An aspartate sits on a strand of our target, where the starting binder meets it with both a lysine and a methionine. The target is cysteine dioxygenase from Rhodanobacteraceae, and the binder is a nanobody of 125 residues. Every structure and binding effect here is computed, and none is measured.

Here is the target: MYDALTPSIRAWSKRILQTIDACVRDHKQVDVDNVVSALSSVATWPGCPQSGMLFSAPITPAYRRIPLGVGTARNYEALLILWPPGHATPLHDHDGLWGMEFVLDGVLEVESFQLCPQPPVHLEHDHSLVVGVGDHIAFSQADYAHRCRNLSKTRQALSLHVYGGELNCYRSFTHDDGQWFSEFHRTTRDEATST

And here is the starting nanobody: QVQLVESGGGVVQTGDSLMLSCTVSGHISGINFMGWFRQTPRKQREFVAAIKWNSHMIIYGNSVKGRFTVSRDNAKNMVYLRMNSLKPEDTAVYFCAVSFTGGNYIVRPERVNYWGQGTQVTVSS

Computed backbone of the complex, before any changes:
Amino acid sequence: MYDALTPSIRAWSKRILQTIDACVRDHKQVDVDNVVSALSSVATWPGCPQSGMLFSAPITPAYRRIPLGVGTARNYEALLILWPPGHATPLHDHDGLWGMEFVLDGVLEVESFQLCPQPPVHLEHDHSLVVGVGDHIAFSQADYAHRCRNLSKTRQALSLHVYGGELNCYRSFTHDDGQWFSEFHRTTRDEATST
Amino acid sequence: QVQLVESGGGVVQTGDSLMLSCTVSGHISGINFMGWFRQTPRKQREFVAAIKWNSHMIIYGNSVKGRFTVSRDNAKNMVYLRMNSLKPEDTAVYFCAVSFTGGNYIVRPERVNYWGQGTQVTVSS
């Protein structure tokens, strides 16, 4: 539950929301580079969480999307993702939104793909990377998809995610026998109790 | 101003290994990523690999993952590309590249701040 976050983490998250608000305020088109630059040191800010210290009480390891907030004009969303050891996402898109993902604790492997514009559904593997604490990825194009995995078999990982709107749905993709398939999903989130 | 000088190119056979080097000089204090692109005639520069100057973040292009390794020596201001299991399709001019921007931006050539002059690698059948 959102209220279980420590006061220092809530203060840290408030600073994130204020920082993003300053970058996106009164702009029809968001300059993703400006948001990335403003958040580039987020892992060093006082109160930045660690994967084992998010809540006042111990929690069962689970893949969790923990909402931090939505912009005042509903033009971005910020959330934390908690990654159990070895957890991998499907290959997925982001509903055409721009986005950025900062690693706060642990290490994530990211395999980045480009969605081809012409039917039938077709993706091309573009690059792969390993993202550690203080590092990030960003994307500004609707034709982006990726697959992410916590590389540790023993430790949780934690990441900050910012998307250029509320990410309420996404597609996942599988490749089988020379063909690509997609499946629609609604995003699930931990319940937030903002005060 | 940053200057980049590549070396180590040459002619090799399919299956061979080769290591490229890039020496970095000039105003280097702002460098975030260093890496490698390659280009064949009439094509855009293709991202090969990059390494963050002061962390363990490494990026590989799909066509070279598992065969090429990027590394650095900060004391000598150098970045390297070890190319194993070379194929004829690896034939290209290889360019050293620098970006001052973090994250995965260096994978796009328009995000590169400085380029080297290039070194030719030719892989014969």

Numbering runs sequentially along each chain, with no antibody scheme. Our aspartate is the target's Asp135, which forms a salt bridge with Lys52 and lies against Met57, both in the binder's CDR2 loop. The binder's framework residues Tyr60 and Asn62 pair backbone to backbone with target Ser128 and Asp126, while its CDR3 loop reaches target Ile137, Ala138 and Asp33. All mutations are in the binder, and each design is built on and compared with the best so far, which we call the template.

We begin with Ser55Asp and Asn104Asp, and predicted engagement with the target fades sharply. In the template, Ser55 of CDR2 grazes target Asp135, while Asn104 of CDR3 rests on target Ile137 and hydrogen-bonds to the backbone of Ala138. The variant has no reliable placement. A negative charge beside Asp135 could be responsible, as could losing asparagine's hydrogen-bond donor.

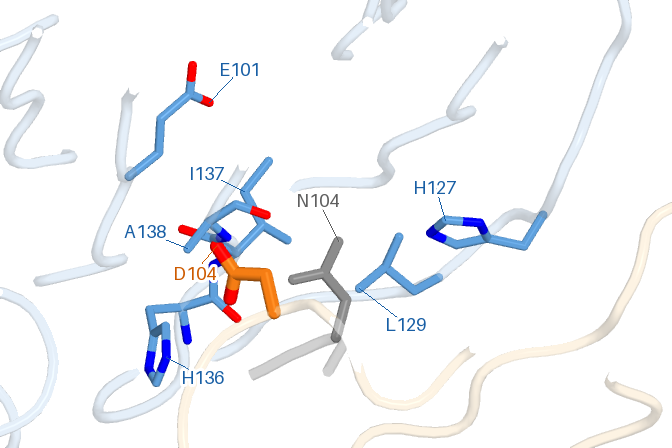
Asn104Asp laid onto the template's pose, with the old side chain gray, the new one orange, and target residues including Ile137 and Ala138 blue. Here and below, any dashes link polar atoms that lie close in one sampled model; the discussion ignores those that don't recur across predictions.

Met57Ile with Gly102Leu: a far worse binder, by prediction. Met57 lies against target Asp135, and Gly102 in CDR3 just brushes target His136. One mutation adds branching and the other bulk, but without a trustworthy pose we cannot see which matters.

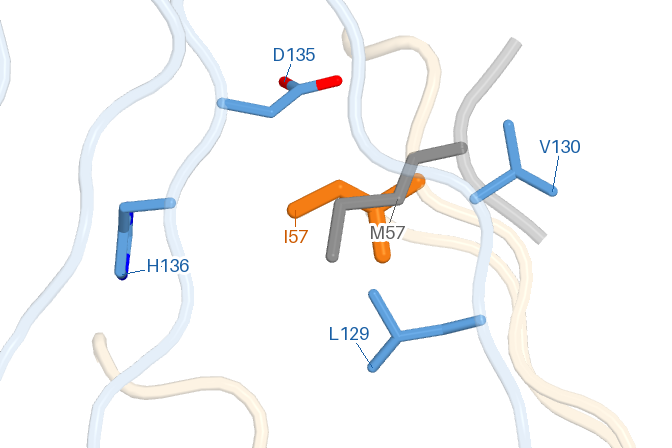
Met57Ile beside target Leu129, Val130, Asp135 and His136.

With Ser55Asn and Gly103His, the modelled complex is likely much looser than the template's. Ser55 and CDR3's Gly103 only skim target Asp135 and His136, respectively. The larger replacements may crowd the site, though their positions are too uncertain to tell.

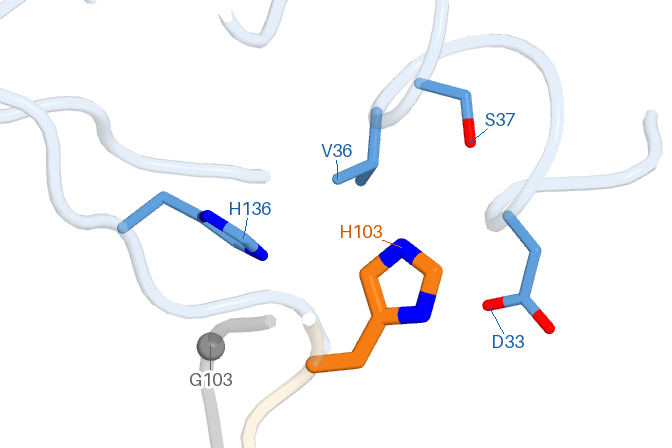
Gly103His with target Asp33, Val36, Ser37 and His136.

For Ser55Ile with Arg111Phe, affinity is estimated to be far lower than the template's. Arg111 in CDR3 forms a salt bridge with target Asp33, which phenylalanine cannot do, and isoleucine puts hydrocarbon where serine approached target Asp135. No convincing complex emerges, perhaps because greasy groups suit these acids poorly.

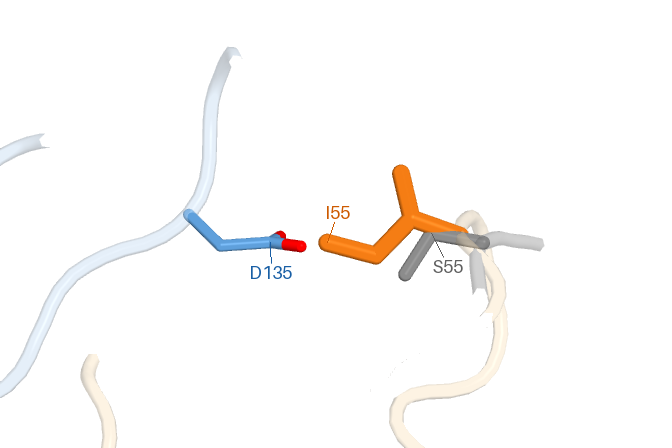
Ser55Ile laid onto the template's pose, near target Asp135.

With Asn54Thr and Tyr105Trp, computed engagement likely intensifies. Position 54 in CDR2 makes no lasting contact before or after. In CDR3, Tyr105 rests on target Ala138; tryptophan keeps that contact, extends to Phe139 and hydrogen-bonds to Asp33. Its broad ring and NH donor plausibly suit this mixed patch, although the mutations are not tested separately. Both enter the template.

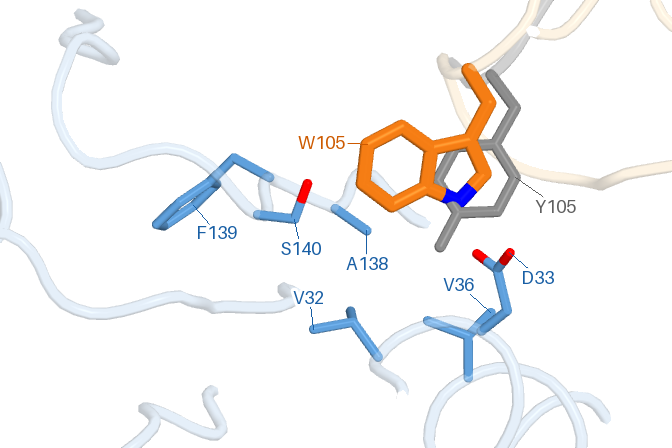
Tyr105Trp among target residues including Asp33, Ala138 and Phe139.

Val107Thr: a worse predicted binder. Both side chains at this CDR3 position lie against target His127, but threonine trades a methyl for a hydroxyl, which may be less comfortable there. The template's salt bridge from neighbouring binder Arg108 to target Asp126 also disappears. We keep valine.

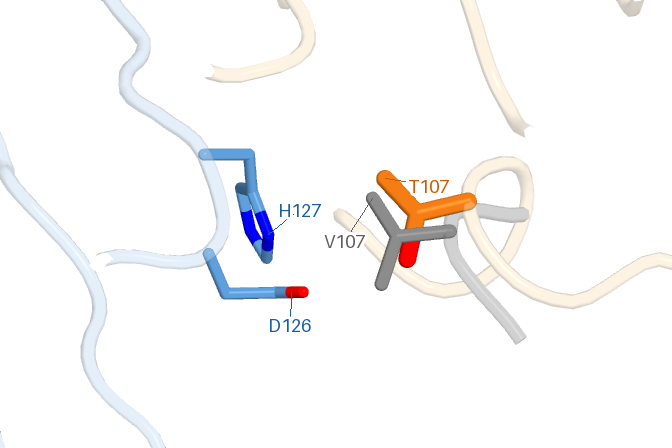
Val107Thr next to target Asp126 and His127.

The complex bearing Ile59Val is expected to be looser than the template's. This CDR2 residue still touches target His127 and Leu129, yet other links go: binder Lys65's hydrogen bond to target Ser128, binder Gly103's backbone bond to target His136, and the binder's Arg108 salt bridge. Isoleucine's extra carbon may help seat the whole interface.

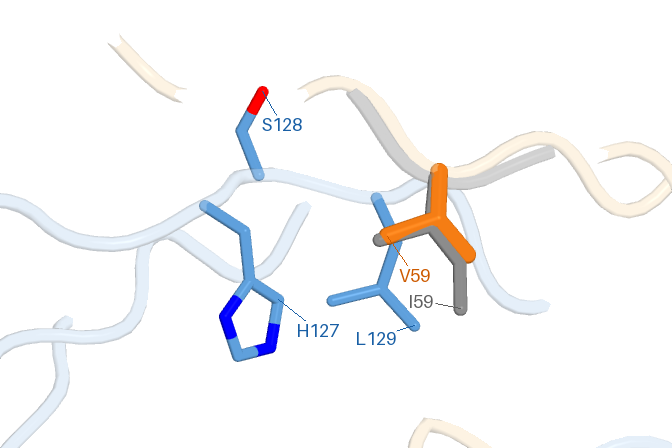
Ile59Val against target His127, Ser128 and Leu129.

The estimated affinity of the design with Gly103Ala and Asn104Tyr falls far below the template's. The original pair hydrogen-bonds to target His136 and Ala138, while the new pair cannot be placed with confidence. Stiffening the loop or replacing a compact amide with a ring could disturb that fit.

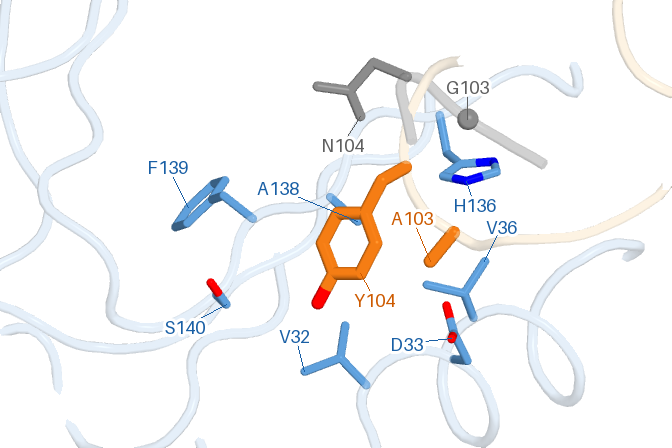
Asn104Tyr and Gly103Ala with target residues including His136, Ala138 and Phe139.

With Met57Asn alone, modelled engagement drops steeply. Methionine lies along target Asp135, whereas the asparagine variant finds no dependable pose. A polar side chain might seem a natural neighbour for an acid, but this position appears to prefer methionine's long, flexible packing surface.

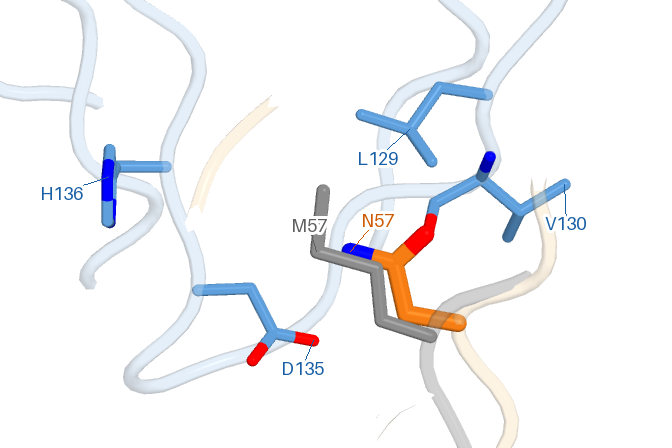
Met57Asn near target Leu129, Val130, Asp135 and His136.

Gly102Pro with Gly103Phe: a much poorer binder in the computation. The glycines sit by target His136, with Gly103 bonding to it through the backbone. Proline restricts the backbone and phenylalanine needs room, so either might distort CDR3, though we have no reliable complex to inspect.

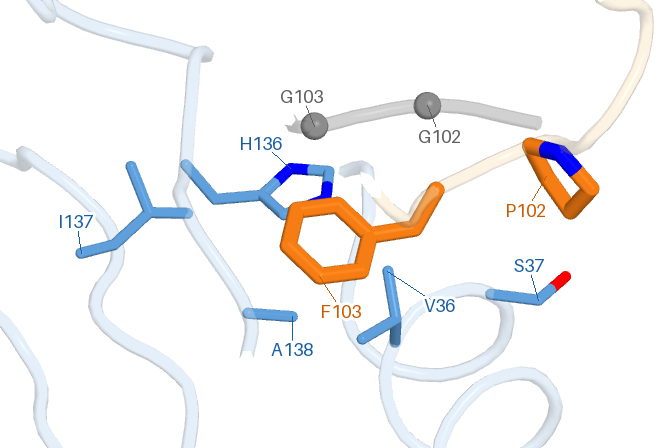
Gly103Phe and Gly102Pro laid onto the template's pose, by target Val36, Ser37 and His136 to Ala138.

With Ser55Ala and Gly102Asn, the complex is predicted to be far looser. In this template Ser55 hydrogen-bonds to target Asp135, and alanine, lacking the hydroxyl, hardly reaches it. Asn102 makes fuller contact with target His136 than glycine does. The lost bond is a plausible cause, but asparagine may carry its own cost.

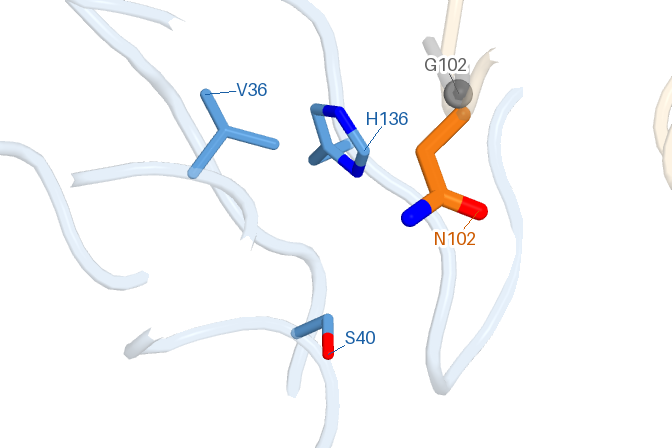
Gly102Asn with target Val36, Ser40 and His136.

For Asn104Met with Arg108His, we estimate an affinity far beneath the template's. Methionine lacks the amide suited to target Ala138's backbone, and histidine, shorter and mostly neutral, is a poor substitute in the salt bridge to target Asp126. Either might explain why this design has no credible pose.

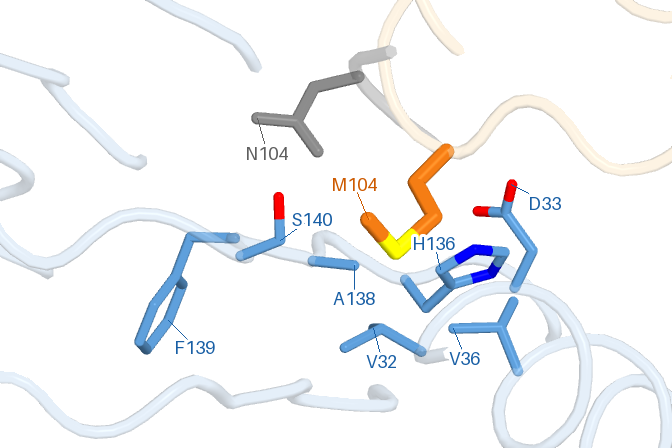
Asn104Met laid onto the template's pose, with target residues including His136 and Ala138.

With Gly102Leu and Gly103Thr, predicted engagement strengthens. Where Gly102 only brushed target His136, Leu102 makes a backbone hydrogen bond to it and leans on the target helix at Val36 and Ser37. Thr103 trades glycine's bond to His136 for one to target Ala138's backbone, and nestles against both residues. The pair seems to fill space between helix and strand, and both join the template. Gly102Leu fared badly alongside Met57Ile, so its company evidently matters.

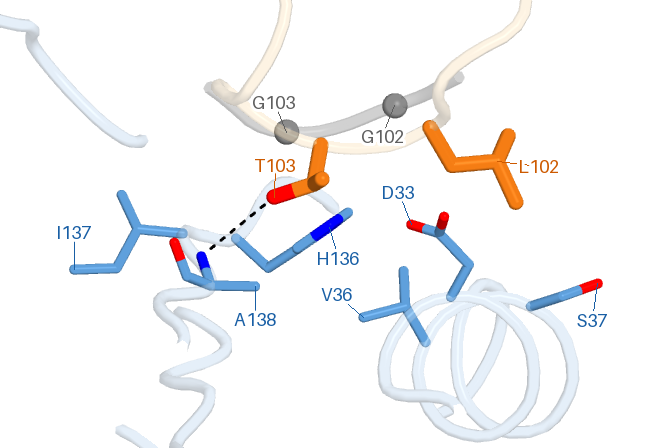
Gly103Thr and Gly102Leu among target residues including Val36, Ser37, His136 and Ala138.

His56Leu with Ile58Val: a better binder, as modelled. In CDR2, neither residue at 56 holds a steady contact. Ile58 only skirts target Ser128 to Val130, whereas Val58 settles against Val130 and pairs with it backbone to backbone. This may extend the strand pairing, though either mutation could bring that about. We carry both forward.

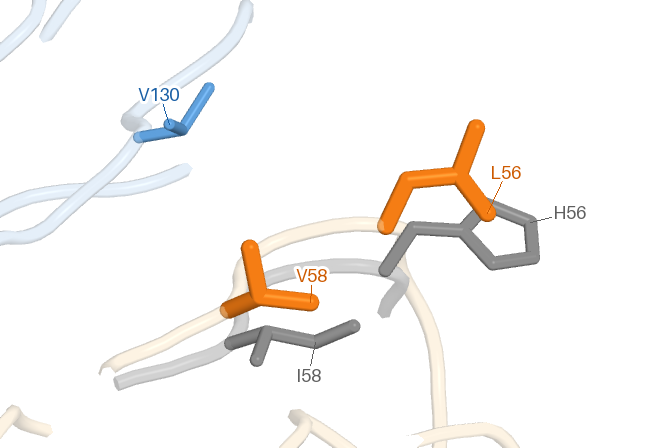
Ile58Val and His56Leu with target Val130.

The complex bearing Phe100Glu is computed to be tighter than the template's. Neither side chain at this CDR3 position makes sustained contact with the target, so the contacts do not explain the gain. Glutamate goes into the template.

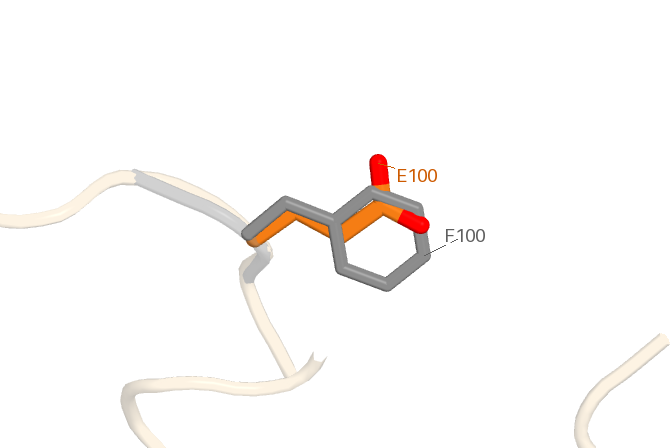
Phe100Glu, with no target residue close enough to draw.

With Trp105Leu and Arg108Asn, estimated affinity is much lower than the template's. Leucine keeps target Ala138 but gives up tryptophan's contact with Phe139 and its bond to Asp33. Arg108, by now only grazing target Ser140 and Gln141, becomes an asparagine with no stable partner. Elsewhere the binder gains packing on target Leu129 and Val36, but its Val58 lets go of target Val130 and its Thr103 loses a hydrogen bond to target His136. The new packing apparently cannot compensate.

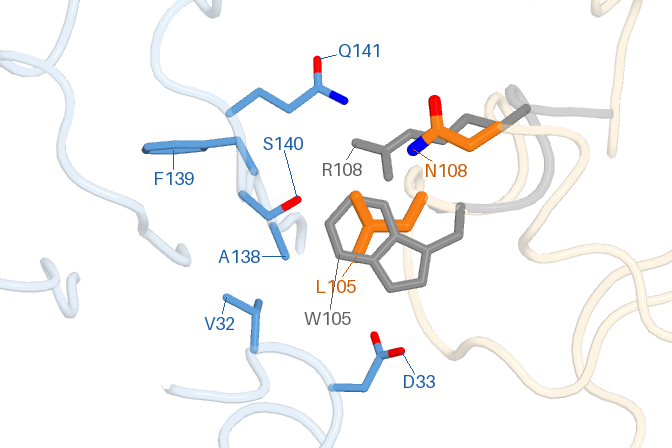
Trp105Leu and Arg108Asn with target Val32, Asp33 and Ala138 to Gln141.

With Lys52Ile and Arg111Asn, engagement is expected to weaken greatly. These mutations remove the positive charges that pair with target Asp135 and Asp33, and the binder has no reliable placement. Losing those salt bridges is the likely cause, although we cannot divide the blame.

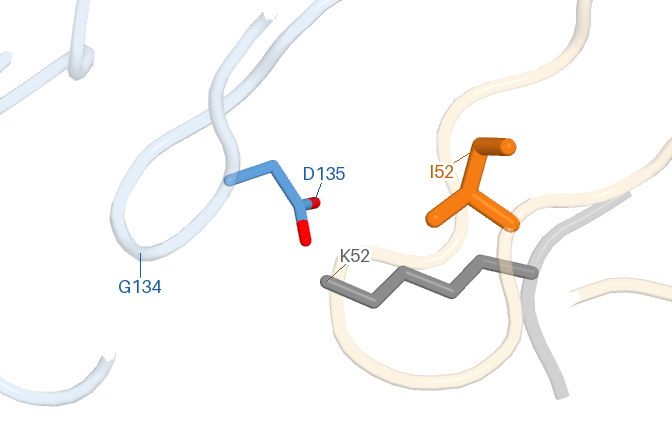
Lys52Ile laid onto the template's pose, beside target Gly134 and Asp135.

Our best design therefore carries Asn54Thr, His56Leu, Ile58Val, Phe100Glu, Gly102Leu, Gly103Thr and Tyr105Trp. It is predicted to bind far better than the starting nanobody, with a confidently modelled interface.

Here is its sequence: QVQLVESGGGVVQTGDSLMLSCTVSGHISGINFMGWFRQTPRKQREFVAAIKWTSLMVIYGNSVKGRFTVSRDNAKNMVYLRMNSLKPEDTAVYFCAVSETLTNWIVRPERVNYWGQGTQVTVSS

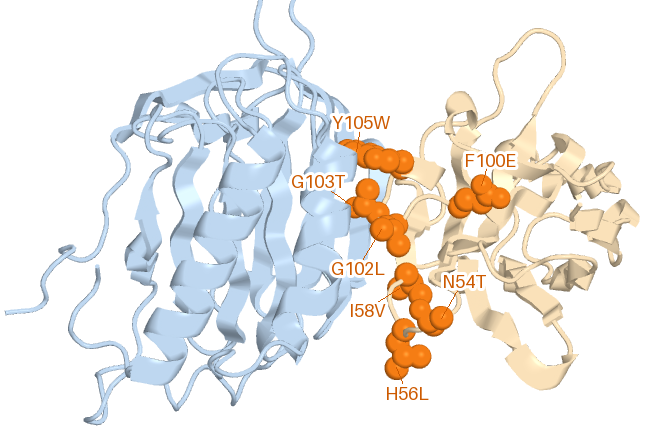
The whole final complex, with the target pale blue, the binder pale orange, and side chains that differ from the start as orange spheres.

So what does this target want? The predictions favor a binder that pairs its backbone with the target strand from Asp126 to Val130, here through Val58, Tyr60 and Asn62, with hydrophobic Ile59 and Val107 against target His127. They favor positive partners for the target's acids: binder Lys52 for Asp135, Lys65 for Glu109 and Glu111, and Arg111 for Asp33. Around target Asp135, they also favor keeping the binder's Ser55 hydroxyl and long Met57.

In CDR3, the preferred combination is leucine at 102 against the helix, compact hydrogen-bonding threonine and asparagine at 103 and 104, and tryptophan at 105 spanning helix and strand. Glutamate is favored at 100, for reasons the contacts leave open.

The predictions argue against shortening binder Ile59 or putting small polar residues at 57 or 107. On the less direct evidence of paired mutations, they also discourage replacing Ser55, Asn104 or Trp105, putting rings at 103, and stripping away the charges that meet the target's aspartates.